Target, a bacterial heavy metal-binding protein: MITLNVVGMTCNHCVHSVTTALQAVAGVENVSVNLQDGRARVDGKADPQALVRAVEGEGYKAKVLESR

Starting binder, a nanobody (VHH) numbered sequentially along its chain: QVKLQESGGGLVQPGESLTLSCAVSVRISIDFDLGWYRQAPGKQREMVASIGGNGRTNYLDSVKGRFTVSRDNTKNTVKLQMNSLKPEDTAIYYCNARRSAGGTISAYWGQGTQVTVSS

Here is the predicted structure of the unmutated complex.
């Protein structure tokens, strides 16, 4: 499981956009994005940097906090 | 943990029909949006059909009038009826579920089922 810190999500539309971008990355199985803590949790065999790039492509800042 | 299992794929001739089914491992309620995506070789995964908790549906323009999505909340299933199949419909079809609750969106993919329409 990979956990990202995502900065700039301020509404449910933002959470939806980030969820869609993460789901499109190769190897992603499950995604959970929470507005209040700014965290995206991703299950599967995705490249952590591809996840960061996907979130940044939507206009938010992201960094990997944890990968397993 | 939500698991999605697709079934009903196969090899068919142009003009034939298939019905895909997706079993969801948890109770599906009005906070679930469900749908079908497909991915052809070398292409990005694209939305084919979606059905919300209120029953509203959306379709990819190229499948409108040919494909019908439906859900049965009592059986925890979502189905895709595919009529008048064409070779360009050949792809792996994935079930997708999204649950929105309390500021969290959770999203899940199935493993996919192959649909092949011979040319």
């Amino acid at each position: 499981m990979i956990t990202l810190n995502v900065v700039g999500m301020t509404c449910n539309h933002c959470v939806h956009s980030v969820t869609t971008a993460l789901q499109a990355v190769a190897g992603v199985e499950n995604v959970s994005v929470n507005l209040q803590d700014g965290r995206a949790r991703v299950d599967g065999k995705a490249d952590p940097q591809a996840l960061v790039r996907a979130v940044e492509g939507e206009g938010y800042k992201a960094k990997v906090l944890e990968s397993r | 943990q939500v698991k999605l299992q697709e079934s009903g794929g196969g090899l068919v001739q142009p003009g034939e029909s298939l019905t895909l089914s997706c079993a969801v491992s948890v109770r599906i309620s009005i906070d679930f949006d469900l749908g079908w995506y497909r991915q052809a070789p070398g292409k990005q995964r694209e939305m084919v059909a979606s059905i919300g908790g209120n029953g509203r549906t959306n379709y990819l323009d190229s499948v409108k009038g040919r494909f019908t999505v439906s859900r049965d909340n009592t059986k925890n299933t979502v189905k895709l009826q595919m009529n008048s199949l064409k070779p360009e419909d050949t792809a792996i079809y994935y079930c997708n579920a999204r649950r929105s609750a309390g500021g969290t969106i959770s999203a899940y993919w199935g493993q996919g089922t192959q649909v092949t329409v011979s040319s």

The site comprises a helical face of the target (N12, V15, H16, T19, T20, Q23), the neighbouring strand (E29 to N34) and loop residues V28, L35 and Q36, with strand residue D43 nearby. Every structure and binding outcome described here is computed rather than measured.

The binder engages mainly through CDR3, which runs antiparallel to the target strand. Binder G103, I105, A107 and framework W109 form backbone hydrogen bonds with target L35, V33, V31 and E29, respectively. Binder N96 and R98 hydrogen-bond to the helix, and T104 to target N34. Each variant is compared with the parent sequence, the best design up to that point.

Variant G103→L has higher predicted affinity than the parent sequence. This CDR3 position keeps its backbone hydrogen bond with target L35, and leucine adds side-chain contact with L35 and Q36, while binder R98 loses its packing against target T20. Covering the target loop may help modestly in this background. The substitution is carried forward.

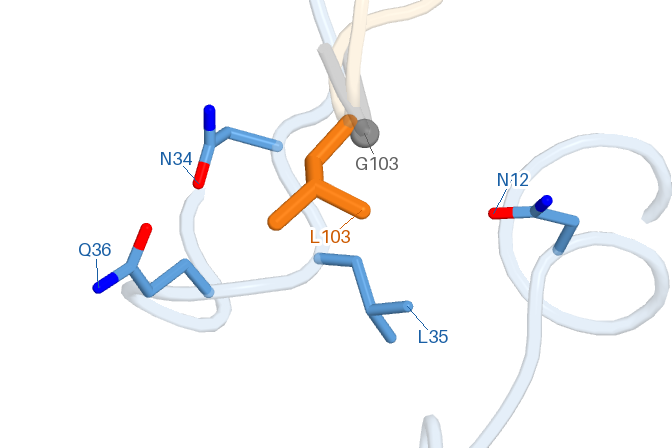
G103→L near target N12, N34, L35 and Q36, with the old side chain in gray, the new one in orange and target residues in blue. In every panel, a dashed line is a polar contact in that particular model; the text counts only contacts that most of the models share.

When S100→N is made in CDR3, predicted binding stays about level. Serine only grazes target H16, and asparagine finds no lasting partner, so the position appears peripheral. The parent sequence is retained.

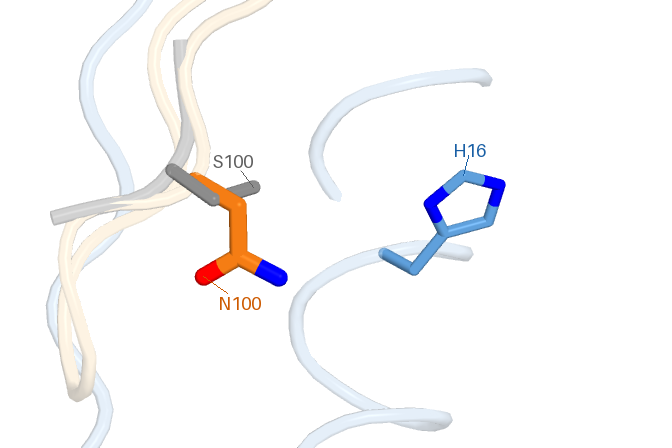
S100→N near target H16.

With S106→I in place, the target is predicted to be engaged far less well than by the parent sequence. Serine makes only marginal contact with target V31 and S32, yet the isoleucine variant yields no reliable model of the complex. Those sparse contacts do not explain the loss, although a bulkier residue in the middle of the paired CDR3 segment might disturb it. S106 is kept.

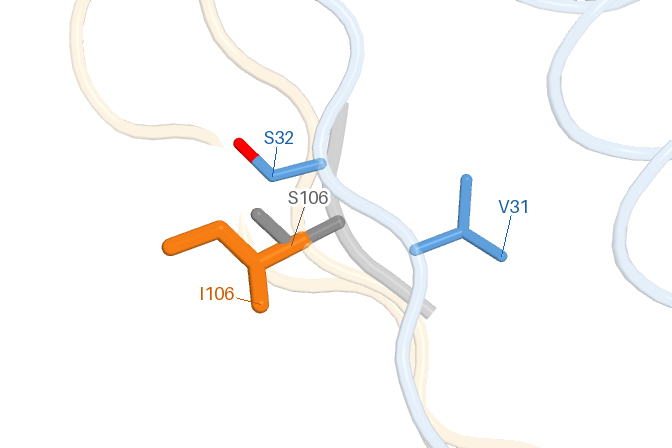
S106→I beside target V31 and S32.

Variant L103→I has lower predicted affinity. The backbone bond to target L35 and the contact with Q36 persist, but the side chain now rests against N34 instead of L35. Isoleucine branches at the β-carbon, close to the backbone, which may suit this end of the pairing less well. Leucine stays.

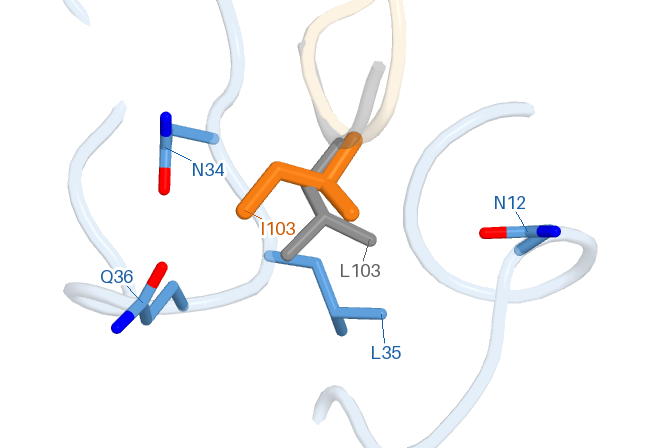
L103→I near target N12, N34, L35 and Q36.

Introducing I105→E raises predicted binding by a large margin. Isoleucine lies against V15, H16 and T19 of the target helix. Glutamate gives up V15, keeps the other contacts and the backbone bond to V33, and adds a hydrogen bond to H16. With histidine and threonine lining it, this patch plausibly suits a polar side chain better than a purely hydrophobic one, though the new bond need not be the cause. E105 joins the parent sequence.

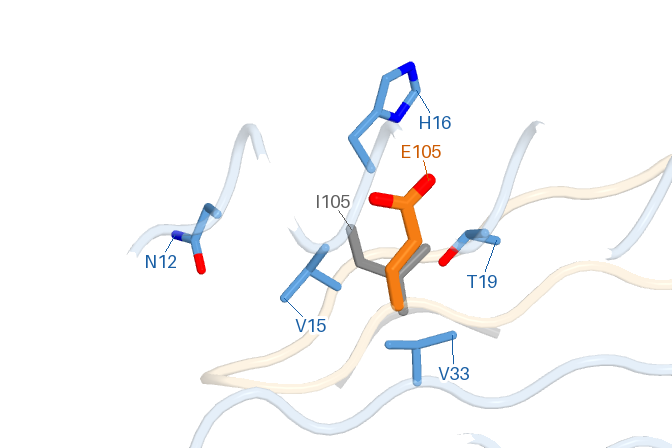
I105→E near target N12, V15, H16, T19 and V33.

With S106→P, predicted engagement is far weaker. Serine only brushes target T19, V31 and S32, and no dependable binding mode emerges for the variant. Proline lacks an amide hydrogen and restricts the backbone, so it may distort the segment between paired binder residues 105 and 107. It is not adopted.

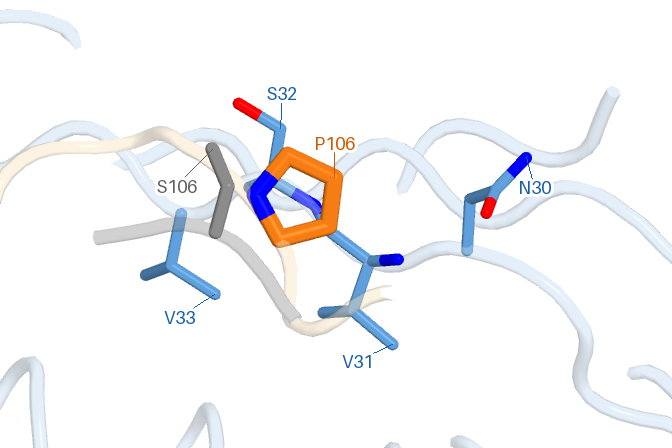
S106→P, laid onto the parent pose, with target N30, V31, S32 and V33.

Variant A107→S + Y108→H has higher predicted affinity than the parent sequence. Serine preserves alanine's contact with target Q23 and its backbone bond to V31, and adds a hydrogen bond to Q23. Histidine hydrogen-bonds to target N30, against which tyrosine only rests. Elsewhere, binder N96 loses its bond to Q23, while binder R98 and S106 gain packing against Q23 and S32, respectively. Both new side chains offer polar partners to target amides, a plausible benefit, but their contributions cannot be separated. Both are carried forward.

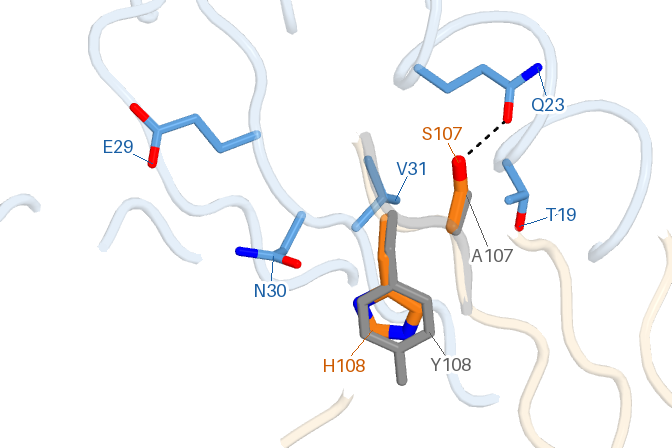
A107→S + Y108→H near target T19, Q23, E29, N30 and V31.

Making L103→F leaves predicted binding essentially unchanged. Phenylalanine reproduces leucine's backbone bond to target L35 and its contacts with L35 and Q36. There seems to be room for a ring but no reward for it, and leucine is retained.

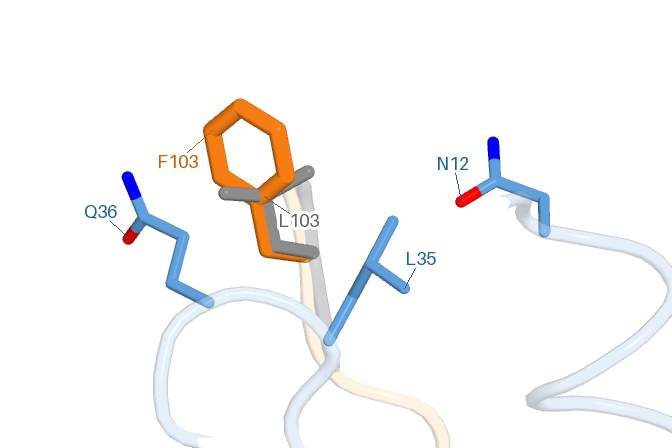
L103→F near target N12, L35 and Q36.

With E105→T, the target is predicted to be engaged about as well as by the parent sequence. Threonine keeps the contact with target T19 and the backbone bond to V33 but loses H16 altogether, and binder R98 exchanges packing against Q23 for a hydrogen bond. Neither the negative charge nor the bond from position 105 to H16 therefore appears essential. The polarity that glutamate and threonine share may be what matters. E105 remains.

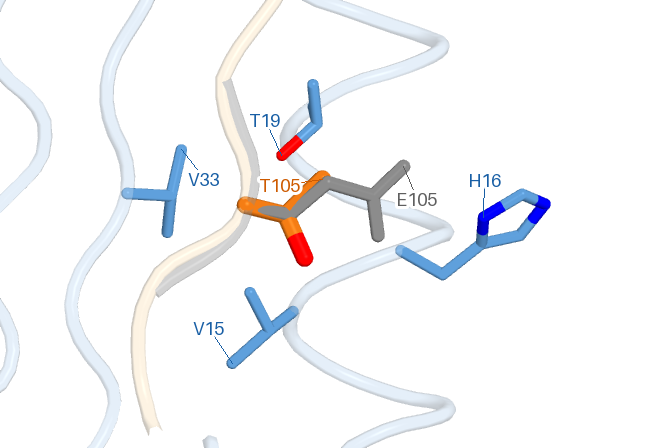
E105→T near target V15, H16, T19 and V33.

Variant H108→L has much lower predicted affinity. Leucine touches target N30 but cannot hydrogen-bond to it through its side chain, and binder R98 loses packing against T19 and Q23. The N30 amide probably prefers a polar ring to an aliphatic neighbour, and the weakened hold on the helix may add to the cost. Histidine is kept.

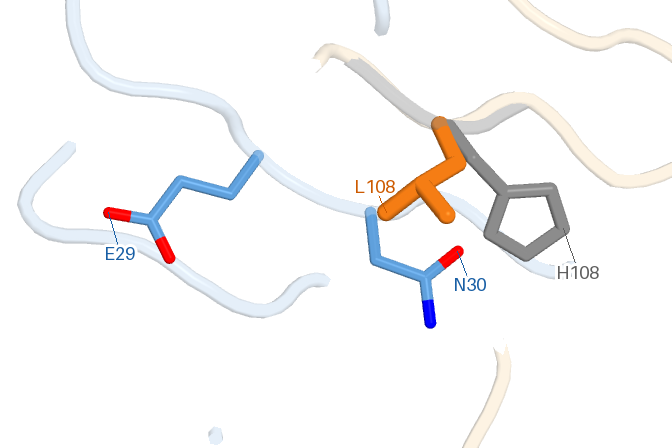
H108→L beside target E29 and N30.

When the reversion L103→G is made, predicted binding holds steady. The side-chain contacts with target L35 and Q36 disappear, while the backbone bond to L35 survives. Leucine's earlier advantage is thus not reproduced, perhaps because the substitutions at 105, 107 and 108 make its contacts dispensable. The parent sequence keeps L103.

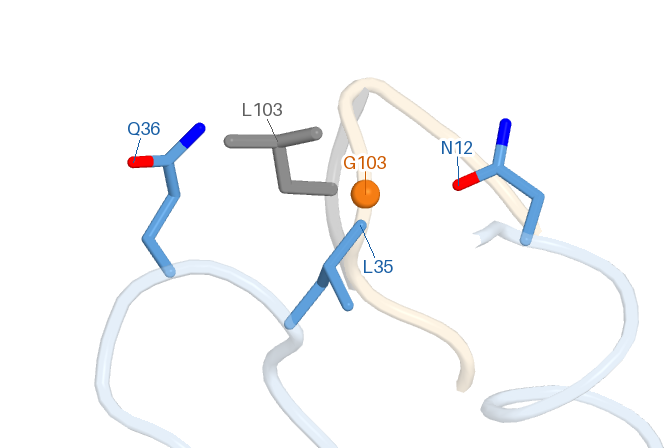
L103→G near target N12, L35 and Q36.

With S107→I in place, modelled engagement is far poorer. Isoleucine keeps the backbone bond to target V31 and contacts T19 and Q23, but the hydrogen bond to Q23 is gone. Binder R98 loses its bond to the H16 backbone and its packing against T19 and T20, and new hydrogen bonds from binder W109 to E29 and N30 do not compensate. Since alanine and serine both fit here, the larger side chain probably crowds the helix and displaces R98. S107 stays.

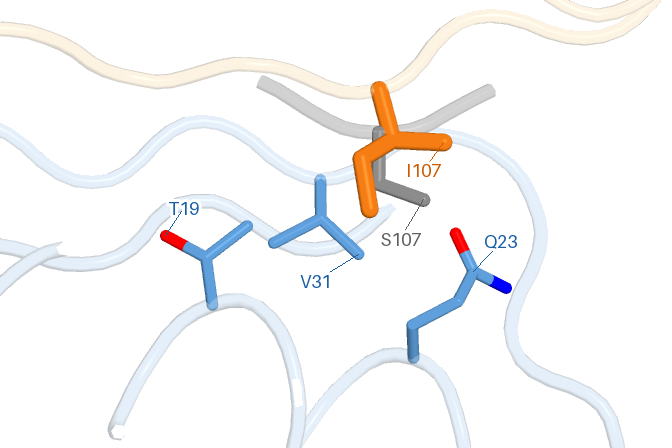
S107→I near target T19, Q23 and V31.

Variant L103→Y has predicted affinity similar to that of the parent sequence. Like leucine, tyrosine bonds to target L35 through the backbone and lies against L35 and Q36. Its hydroxyl gains no partner on the target, and the parent sequence is unchanged.

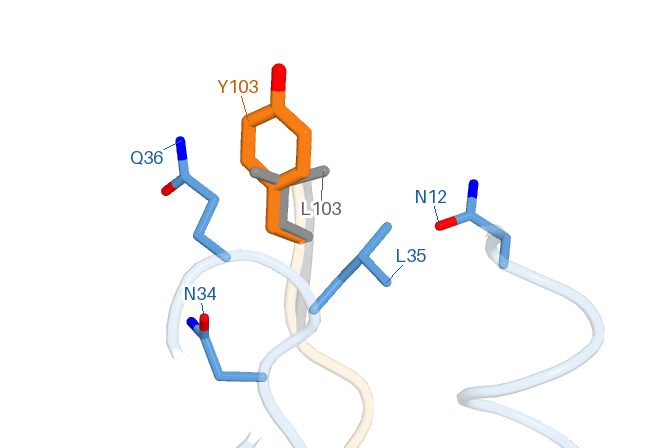
L103→Y near target N12, N34, L35 and Q36.

Making R98→Y + S106→A lowers predicted binding sharply, and the variant cannot be placed on the target with any certainty. In the parent sequence, R98 hydrogen-bonds to target T20 and to both the side chain and backbone of H16, and lies along T19, T20 and Q23, while S106 contacts S32. Tyrosine is unlikely to replace arginine's flexible array of donors, but alanine also removes the hydroxyl at 106, so the loss cannot be assigned to either alone. Neither is adopted.

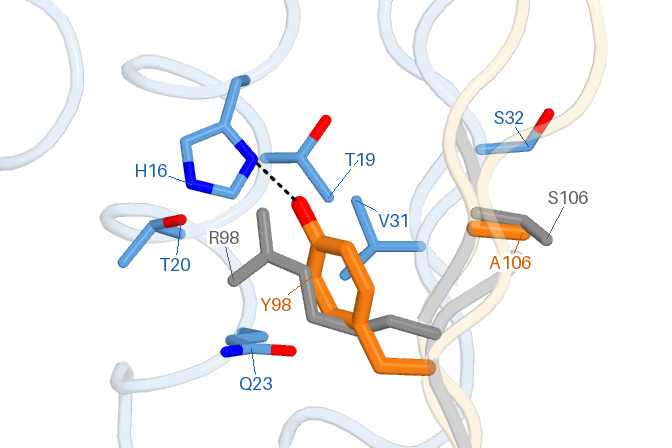
R98→Y + S106→A with target H16, T19, T20, Q23, V31 and S32.

With S106→D + S107→A, the target is predicted to be engaged far less well, and no trustworthy complex is obtained. The variant alters the serine touching target S32 and removes the hydroxyl that bonds to Q23. Because earlier parents bind in the models with A107, aspartate is the likelier cause, though it is not tested alone. Both serines are retained.

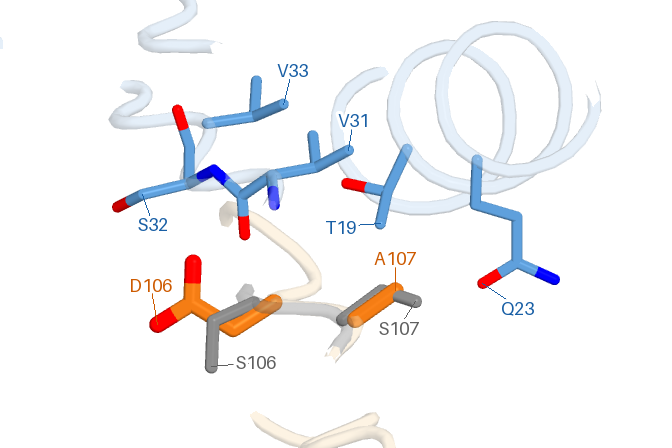
S106→D + S107→A, laid onto the parent pose, with target T19, Q23, V31, S32 and V33.

Variant S106→R has much lower predicted affinity. Arginine still contacts target S32, as serine does, and binder R98 shifts its packing from Q23 to H16. These small changes do not account for so large a drop. Together with isoleucine and proline, the result suggests a preference for a small residue with an unrestricted backbone. S106 is kept.

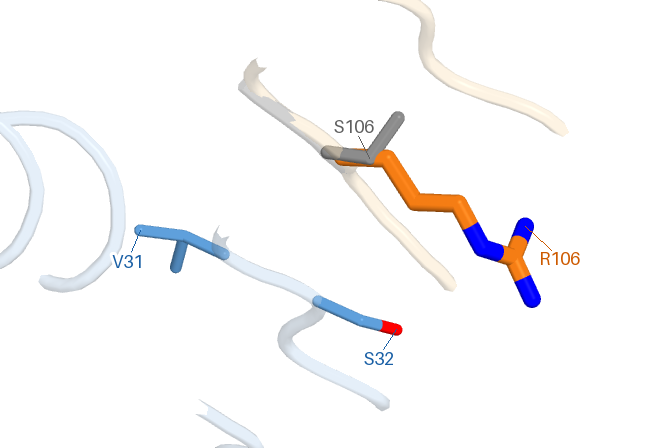
S106→R beside target V31 and S32.

The best design overall carries G103→L + I105→E + A107→S + Y108→H. It is predicted to bind far better than the starting nanobody, and its interface is modelled with confidence.

Final sequence: QVKLQESGGGLVQPGESLTLSCAVSVRISIDFDLGWYRQAPGKQREMVASIGGNGRTNYLDSVKGRFTVSRDNTKNTVKLQMNSLKPEDTAIYYCNARRSAGLTESSHWGQGTQVTVSS

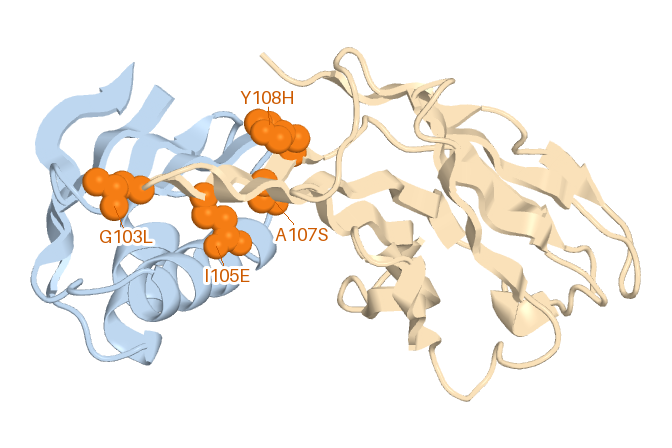
The final complex, with the target in pale blue, the binder in pale orange and side chains that differ from the start as orange spheres.

Against this target, the predictions favor a CDR3 segment paired with the target strand through the backbones of binder residues 103, 105, 107 and 109, supported by mostly polar side chains. Facing the helix, they favor glutamate or threonine over isoleucine at 105, and a small residue at 107, where serine can bond to target Q23. R98 spans target H16 to Q23 and seems worth preserving, although it is never varied alone. Along the strand, they favor serine at 106 opposite target S32 and histidine at 108 opposite N30. The untested binder residues T104, W109 and Q1 add hydrogen bonds to target N34, the Q23 backbone and N30, respectively.

Position 103 is permissive, with leucine, phenylalanine, tyrosine and glycine performing alike in the final background, and position 100 accepts serine or asparagine. The predictions disfavor isoleucine at 103 or 107, leucine at 108, and every replacement tried at 106, where alanine and aspartate appear only alongside another substitution.